# Tuning a minibinder for glucosyl-3-phosphoglycerate synthase

The target is glucosyl-3-phosphoglycerate synthase from the Terrabacteria group.

Target sequence: MRVAALIPAFNEEYWIAETLQAASALQTVDEIVVVDDGSVDGTKAAVEECRSRVPGRIRLVELPVNQGKGAALNAGLSAAQADVYLLLDADLGVTASYGAELLAPVLTGEAHMAVARFTGDQAPGGRMGFGLVRRVAVCGVKLLTGCAVTSPLSGQRAVLAEVLERLGGFAEGFGAEVSLTVGALHHGFTVVEVPLPMRHRAYGRGLRGICHRSRQLLHVLLGLRGCWRRGWHR

Starting binder: MPSKSYKFMLKRFKRYFKRGSSKEEIIEKFLLALKEYKNSPSYKNNDFLKFYTRDGKKISPKEFLLEVLKELEKEEK

Computed backbone of the complex, before any changes:
Amino acid sequence: MRVAALIPAFNEEYWIAETLQAASALQTVDEIVVVDDGSVDGTKAAVEECRSRVPGRIRLVELPVNQGKGAALNAGLSAAQADVYLLLDADLGVTASYGAELLAPVLTGEAHMAVARFTGDQAPGGRMGFGLVRRVAVCGVKLLTGCAVTSPLSGQRAVLAEVLERLGGFAEGFGAEVSLTVGALHHGFTVVEVPLPMRHRAYGRGLRGICHRSRQLLHVLLGLRGCWRRGWHR
Amino acid sequence: MPSKSYKFMLKRFKRYFKRGSSKEEIIEKFLLALKEYKNSPSYKNNDFLKFYTRDGKKISPKEFLLEVLKELEKEEK
Repeated sequence: MRVAALIPAFNEEYWIAETLQAASALQTVDEIVVVDDGSVDGTKAAVEECRSRVPGRIRLVELPVNQGKGAALNAGLSAAQADVYLLLDADLGVTASYGAELLAPVLTGEAHMAVARFTGDQAPGGRMGFGLVRRVAVCGVKLLTGCAVTSPLSGQRAVLAEVLERLGGFAEGFGAEVSLTVGALHHGFTVVEVPLPMRHRAYGRGLRGICHRSRQLLHVLLGLRGCWRRGWHR
Repeated sequence: MPSKSYKFMLKRFKRYFKRGSSKEEIIEKFLLALKEYKNSPSYKNNDFLKFYTRDGKKISPKEFLLEVLKELEKEEK
């Protein structure tokens, strides 16, 4: 029963070392696959430094250009052979250690997929409509599957290879997270949400933050449309 | 009537066994997962994975593992 962590990374030179250090401490994880999604900063150098400290535990897969999270996750999936995958964002830092709490329900047989649910409000945009993207995703998942979920966009998950095999891997282009949620629920897989105080990168209320959230919304809507076109609806 | 989650959990360990995992690998990974979870920062604040339900009765994670072993021995025959 083999466990691999998949960590897509794009321009995370400041956080990736802490994330890898925390992930490497997880005793249930047999291999860590970092997928460098065309970084142009010190991300690759930071990964190589971590690899030298934990020989044989970290693999680096390099994409020539940024192709997006779904494509990076699929490259990691192709490079690893495991029964369980731990999906971690590259910017978690020390909070990557909470991966143990995601793995536990999957490894002990309770669920096919465990999804991190953030337990704190770290976002400057709090309650004032900046949770709109999440609410649209929640509604979309409920419309397509009939299931109520709170964290359909979480990037931190433990998932059985069986789930990914049934779905044909990760959705490429846009909406990998929401598509994984919809696909798993549509096919009758057991999904649990685990409340965890994991790191959340927040964008402010300014113009840059609004543009970012608008891009996220488009990605969610395109992901939901993709699920519909695949027949993943009730 | 047996709980759906209990039967579901047993079926998954049978799947690992059929995919080539040994009984020893399954036991080791299960126990390691519980140990690592019990050492996690959030464990103290919830009852998650402290017991399983079989036919309306609570059983410990170790009792559940014994049931898994019994089922895998049947698969060997």

All structures and binding changes here are computed predictions, not lab measurements.

## Around the target's Met1 and Asp83

For the binder mutation serine 21 to tyrosine, predicted binding is higher. Ser21, in a loop, only hydrogen-bonds to the backbone of the target's Met1. Tyr21 lies against the target's Met1 and Asp83 and hydrogen-bonds to Asp83 and the Arg2 backbone. A ring tipped with a hydroxyl probably suits this partly greasy, partly polar patch. This becomes the working design.

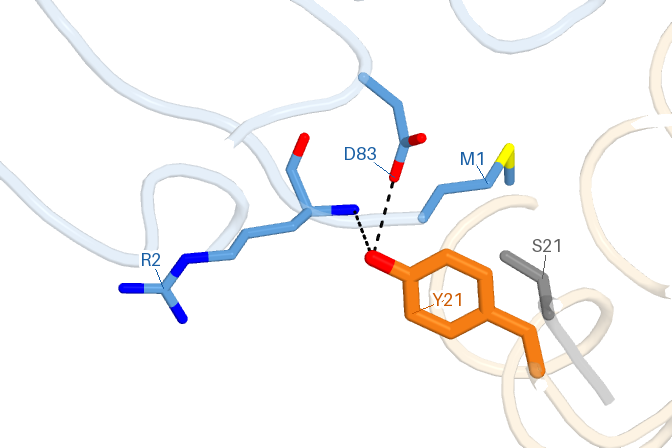
Serine 21 to tyrosine, with the old side chain gray, the new one orange, and target Met1, Arg2 and Asp83 blue. Dashes in these pictures mark polar contacts in a single prediction; the discussion ignores those that don't recur across predictions.

With serine 5 to lysine, arginine 12 to asparagine and tyrosine 16 to tryptophan, all in helix 1, the binder's modelled hold tightens. Ser5 only grazes the target, whereas Lys5 rests on its Gly109 and forms a salt bridge with its Glu110. Asn12 gives up arginine's bridge to target Glu162, which the binder's Lys11 takes over, and Trp16 covers target Met1 and Asp83 as tyrosine does. The credit cannot be divided, and all three carry forward.

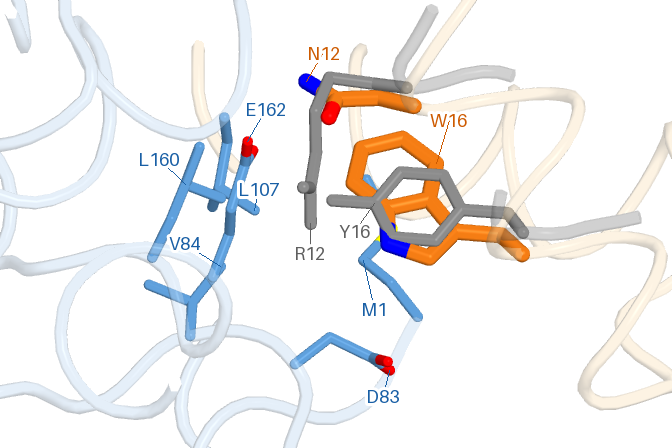
Tyrosine 16 to tryptophan and arginine 12 to asparagine, near target Met1, Asp83, Leu160 and Glu162.

## The target's Thr108 and the loop after it

Changing phenylalanine 51 to glutamate has a strongly unfavorable predicted effect. Phe51, in a binder loop, leans on the target's Thr108, while Glu51 finds no lasting partner. A negative charge may be unwelcome so near the target's Glu110. Phe51 stays.

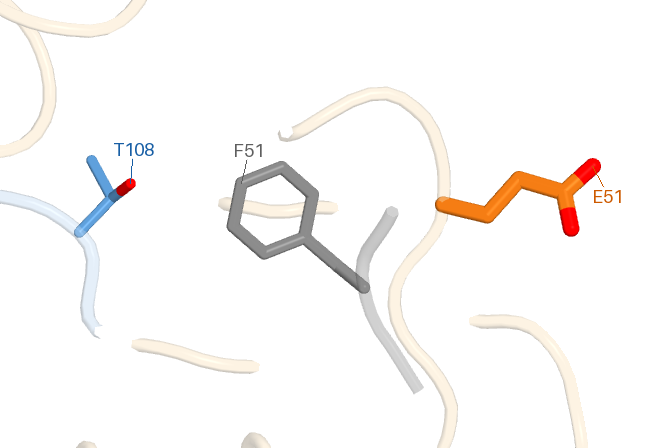
Phenylalanine 51 to glutamate, beside target Thr108.

The lysine 5 to threonine mutant looks like a step backward in predicted binding. Thr5 loses the packing against target Gly109 and the salt bridge to Glu110, and other bridges along helix 1 rearrange. Lysine's reach and charge both seem useful, and the working design keeps it.

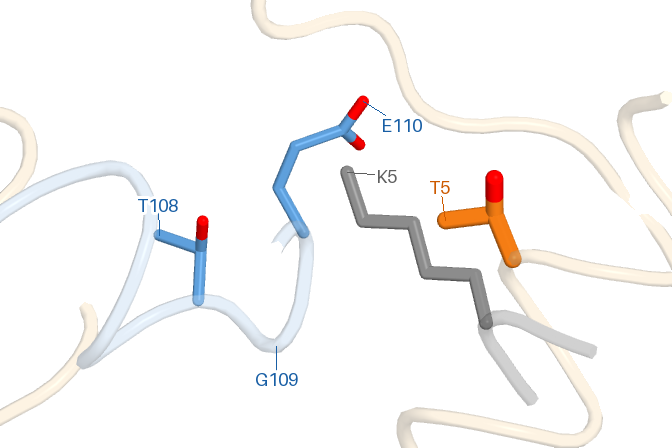
Lysine 5 to threonine, with target Thr108, Gly109 and Glu110.

The design combining phenylalanine 8 to leucine and serine 22 to threonine gives a predicted affinity gain. On helix 1, Leu8 keeps the ring's contacts with target Gly109, Ala111 and His112 but lets go of Leu160, while the binder's Lys5 adds packing against target Glu110. Loop position 22 makes no steady contact either way. Leucine may fit the target's loop more comfortably, though neither mutation is tested alone. Both are kept.

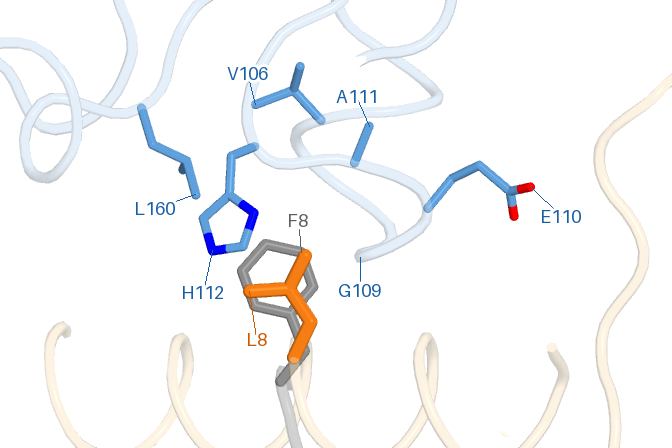
Phenylalanine 8 to leucine, among target Gly109, Ala111, His112 and Leu160.

Following phenylalanine 51 to histidine, the complex shows about the same computed binding. His51 leaves the target's Thr108 and only brushes Glu110. That suggests glutamate's trouble here comes from its charge or lack of a ring, more than from losing Thr108. The working design retains Phe51.

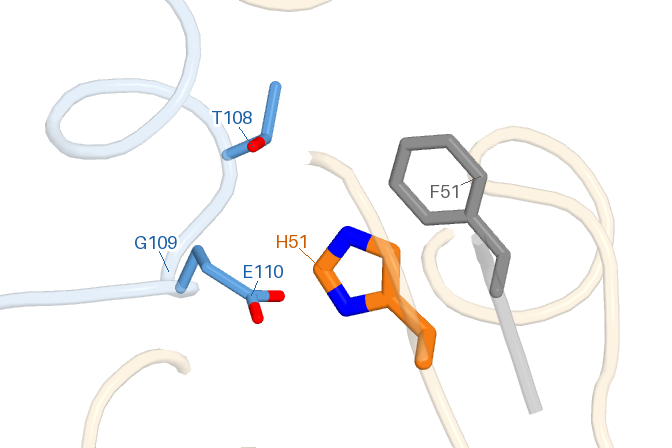
Phenylalanine 51 to histidine, near target Thr108, Gly109 and Glu110.

For asparagine 12 to histidine, isoleucine 26 to phenylalanine and phenylalanine 48 to tyrosine, predicted binding is much lower. His12 settles on target Gly109 and His112, where Asn12 hardly engages, and the binder's Lys5 and Leu8 lose contact with Gly109. Position 26, in helix 2, still meets target Met1. In the loop, Tyr48 trades packing against target Glu110 for a hydrogen bond to the Glu101 backbone. Histidine may crowd its neighbours, but any of these mutations could be responsible, and none is kept.

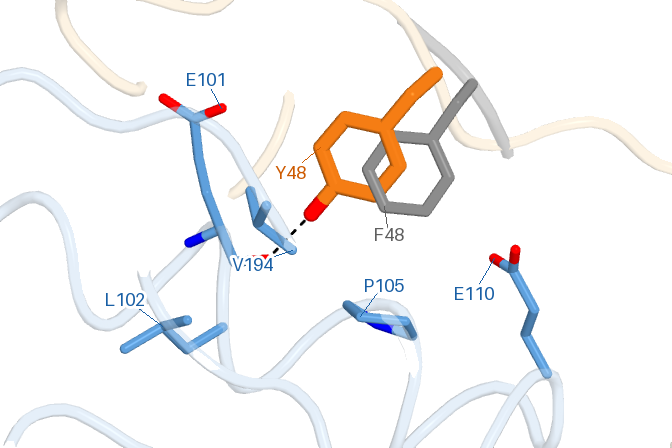
Phenylalanine 48 to tyrosine, with target Glu101, Pro105, Glu110 and Val194.

With lysine 11 to threonine, glutamate 25 to glycine and leucine 34 to proline, the expected hold loosens. Thr11 loses the salt bridge to target Glu162, Gly25 drops a faint touch on target Met1, and Pro34 still meets target Thr108. Glycine and proline also tend to destabilize helices, so helix 2 may suffer. All three are dropped.

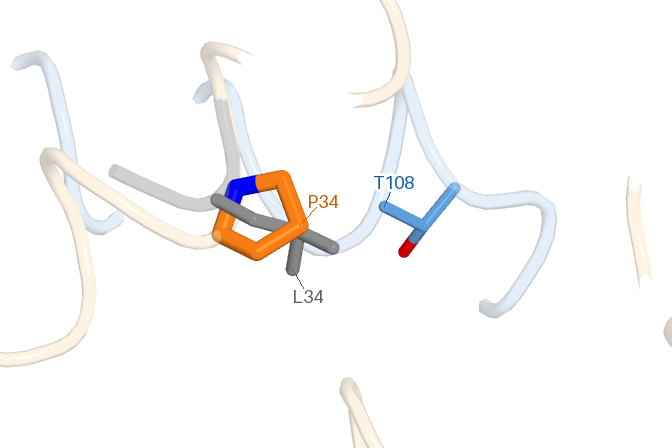
Leucine 34 to proline, against target Thr108.

Together, lysine 5 to histidine, arginine 15 to glutamine and phenylalanine 64 to tyrosine have an unfavorable predicted effect. His5 replaces the salt bridge to target Glu110 with a hydrogen bond, and Gln15 loses the bridge to target Glu165. Position 64, in helix 3, remains at the fringe. Helix 1 plausibly needs its positive charges opposite these acids, and the working design stands.

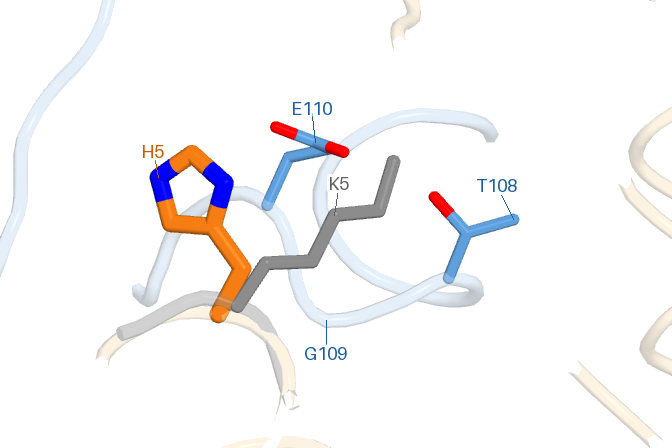
Lysine 5 to histidine, beside target Thr108, Gly109 and Glu110.

## The binder's long loop and the interface edges

The design with arginine 15 to histidine, serine 40 to tyrosine and proline 41 to isoleucine looks like a large step backward in predicted affinity. His15 loses hold of target Glu162 and Glu165. In the loop, Tyr40 takes over target Tyr98 from position 41 but lacks serine's hydrogen bond to target Glu101. The added bulk apparently cannot replace the polar contacts, though the causes are entangled. Nothing carries forward.

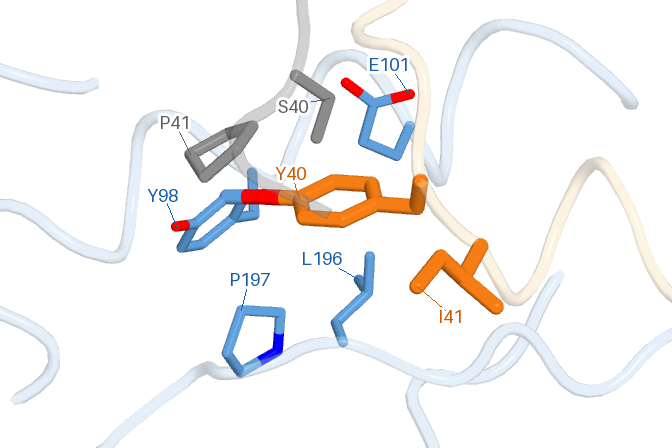
Serine 40 to tyrosine and proline 41 to isoleucine near target Tyr98 and Glu101, with the old binder overlaid on the new pose.

Combining phenylalanine 13 to serine, lysine 44 to serine and phenylalanine 48 to valine yields a predicted affinity gain. Positions 13 and 44 have no stable target contact before or after. Val48 keeps target Pro105 and exchanges Glu110 and Val194 for Ala104, while the binder's Lys29 gains target Val3. A compact hydrophobic group may sit better against the target's helix, but the contacts do not settle which mutation helps. All three join the working design.

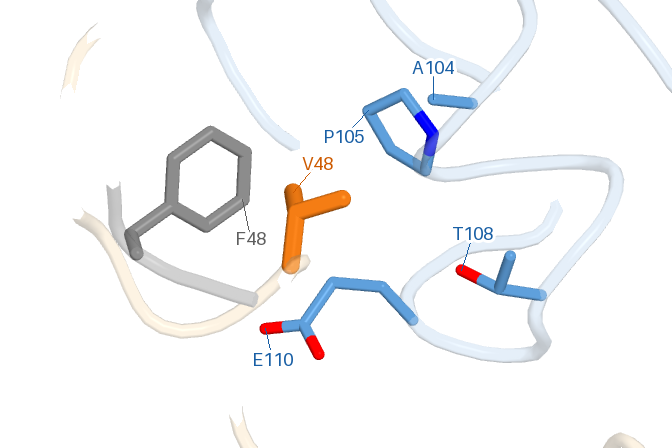
Phenylalanine 48 to valine near target Ala104, Pro105 and Glu110, with the old binder overlaid on the new pose.

Following asparagine 45 to leucine and phenylalanine 64 to tyrosine, modelled binding is impaired. Loop position 45 has no steady partner in either form, and Tyr64 loses only a glancing touch on target Thr108. The contacts do not explain this result, and both mutations are discarded.

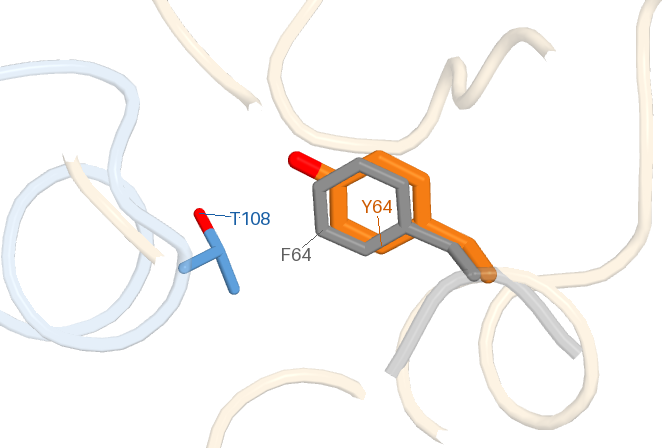
Phenylalanine 64 to tyrosine, with target Thr108.

For arginine 19 to lysine, predicted binding is roughly steady. Either side chain reaches from helix 1 to form a salt bridge with target Asp83, so charge seems to matter more than exact shape. Arg19 remains.

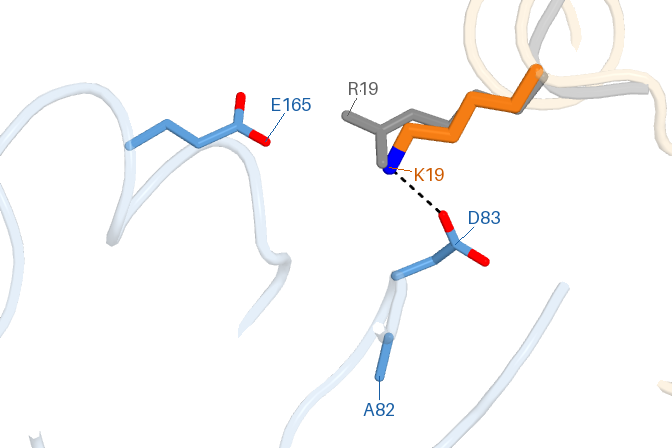
Arginine 19 to lysine, near target Ala82, Asp83 and Glu165.

With serine 42 to lysine and asparagine 45 to leucine, the computed hold loosens. Ser42 nestles against target Tyr98 and Pro197 and hydrogen-bonds to Glu101, whereas Lys42 scarcely meets Glu101 despite its opposite charge. The spot may need a small residue, although Leu45, still off the target, could share the blame. Neither is adopted.

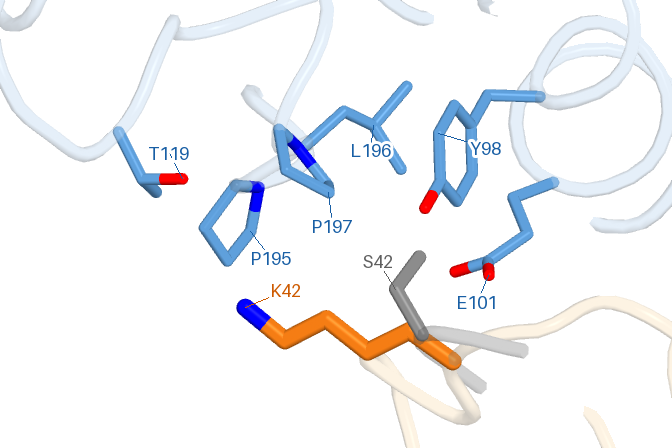
Serine 42 to lysine, among target Tyr98, Glu101 and Pro197.

## The binder's second helix

Changing phenylalanine 30 to valine is strongly unfavorable for predicted binding. Phe30 presses on target Thr108, while Val30 only skims Met1, Leu107 and Thr108. The binder's Lys5 and Met9 also lose target Gly109, and its Lys29 loses target Leu107. The large ring probably helps seat both helices, and it stays.

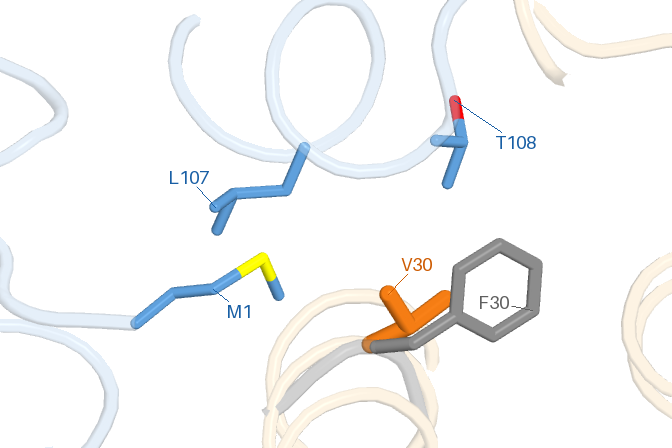
Phenylalanine 30 to valine, facing target Met1, Leu107 and Thr108.

The design with lysine 29 to isoleucine, leucine 32 to proline and leucine 34 to valine looks like a major setback for predicted binding. In the working design, Lys29 lies along target Met1, Val3 and Leu107, hydrogen-bonds to the Thr28 backbone and pairs with Asp30. Leu32 covers target Gln27 and Thr28, and Leu34 meets target Thr108. The mutant cannot be placed reliably, so its contacts are unknown. Lost charge and a proline within the helix are plausible causes, and the design is set aside.

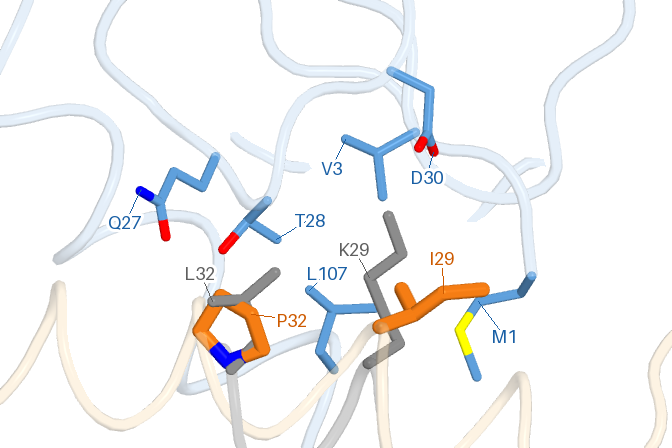
Lysine 29 to isoleucine and leucine 32 to proline near target Gln27, Thr28 and Asp30, with the variant overlaid on the earlier pose.

## The whole interface

The best design overall is the one that last adds Ser13, Ser44 and Val48, on top of Lys5, Leu8, Asn12, Trp16, Tyr21 and Thr22. It is predicted to bind far better than the starting binder, with a confidently modelled interface.

Final binder: MPSKKYKLMLKNSKRWFKRGYTKEEIIEKFLLALKEYKNSPSYSNNDVLKFYTRDGKKISPKEFLLEVLKELEKEEK

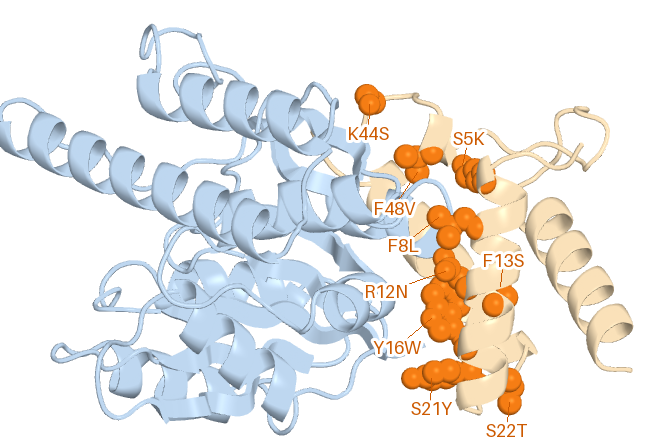
The final complex, with the target pale blue, the binder pale orange and the mutated side chains as orange spheres.

The predictions favor positive side chains at binder positions 5, 11, 15 and 19, facing the target's Glu110, Glu162, Glu165 and Asp83 respectively. They also favor a tyrosine at 21 that both packs and hydrogen-bonds, a large hydrophobic ring at 30, and an uncharged ring at 51.

Evidence from combined mutations is less direct, but it points to aliphatic residues at 8 and 48, lysine at 29, and small hydrogen-bonding residues at 40 and 42 beside target Glu101. The predictions argue against glutamate at 51, shrinking Phe30, stripping the salt-bridging charges from positions 5, 11 and 15 and, more tentatively, putting proline in helix 2.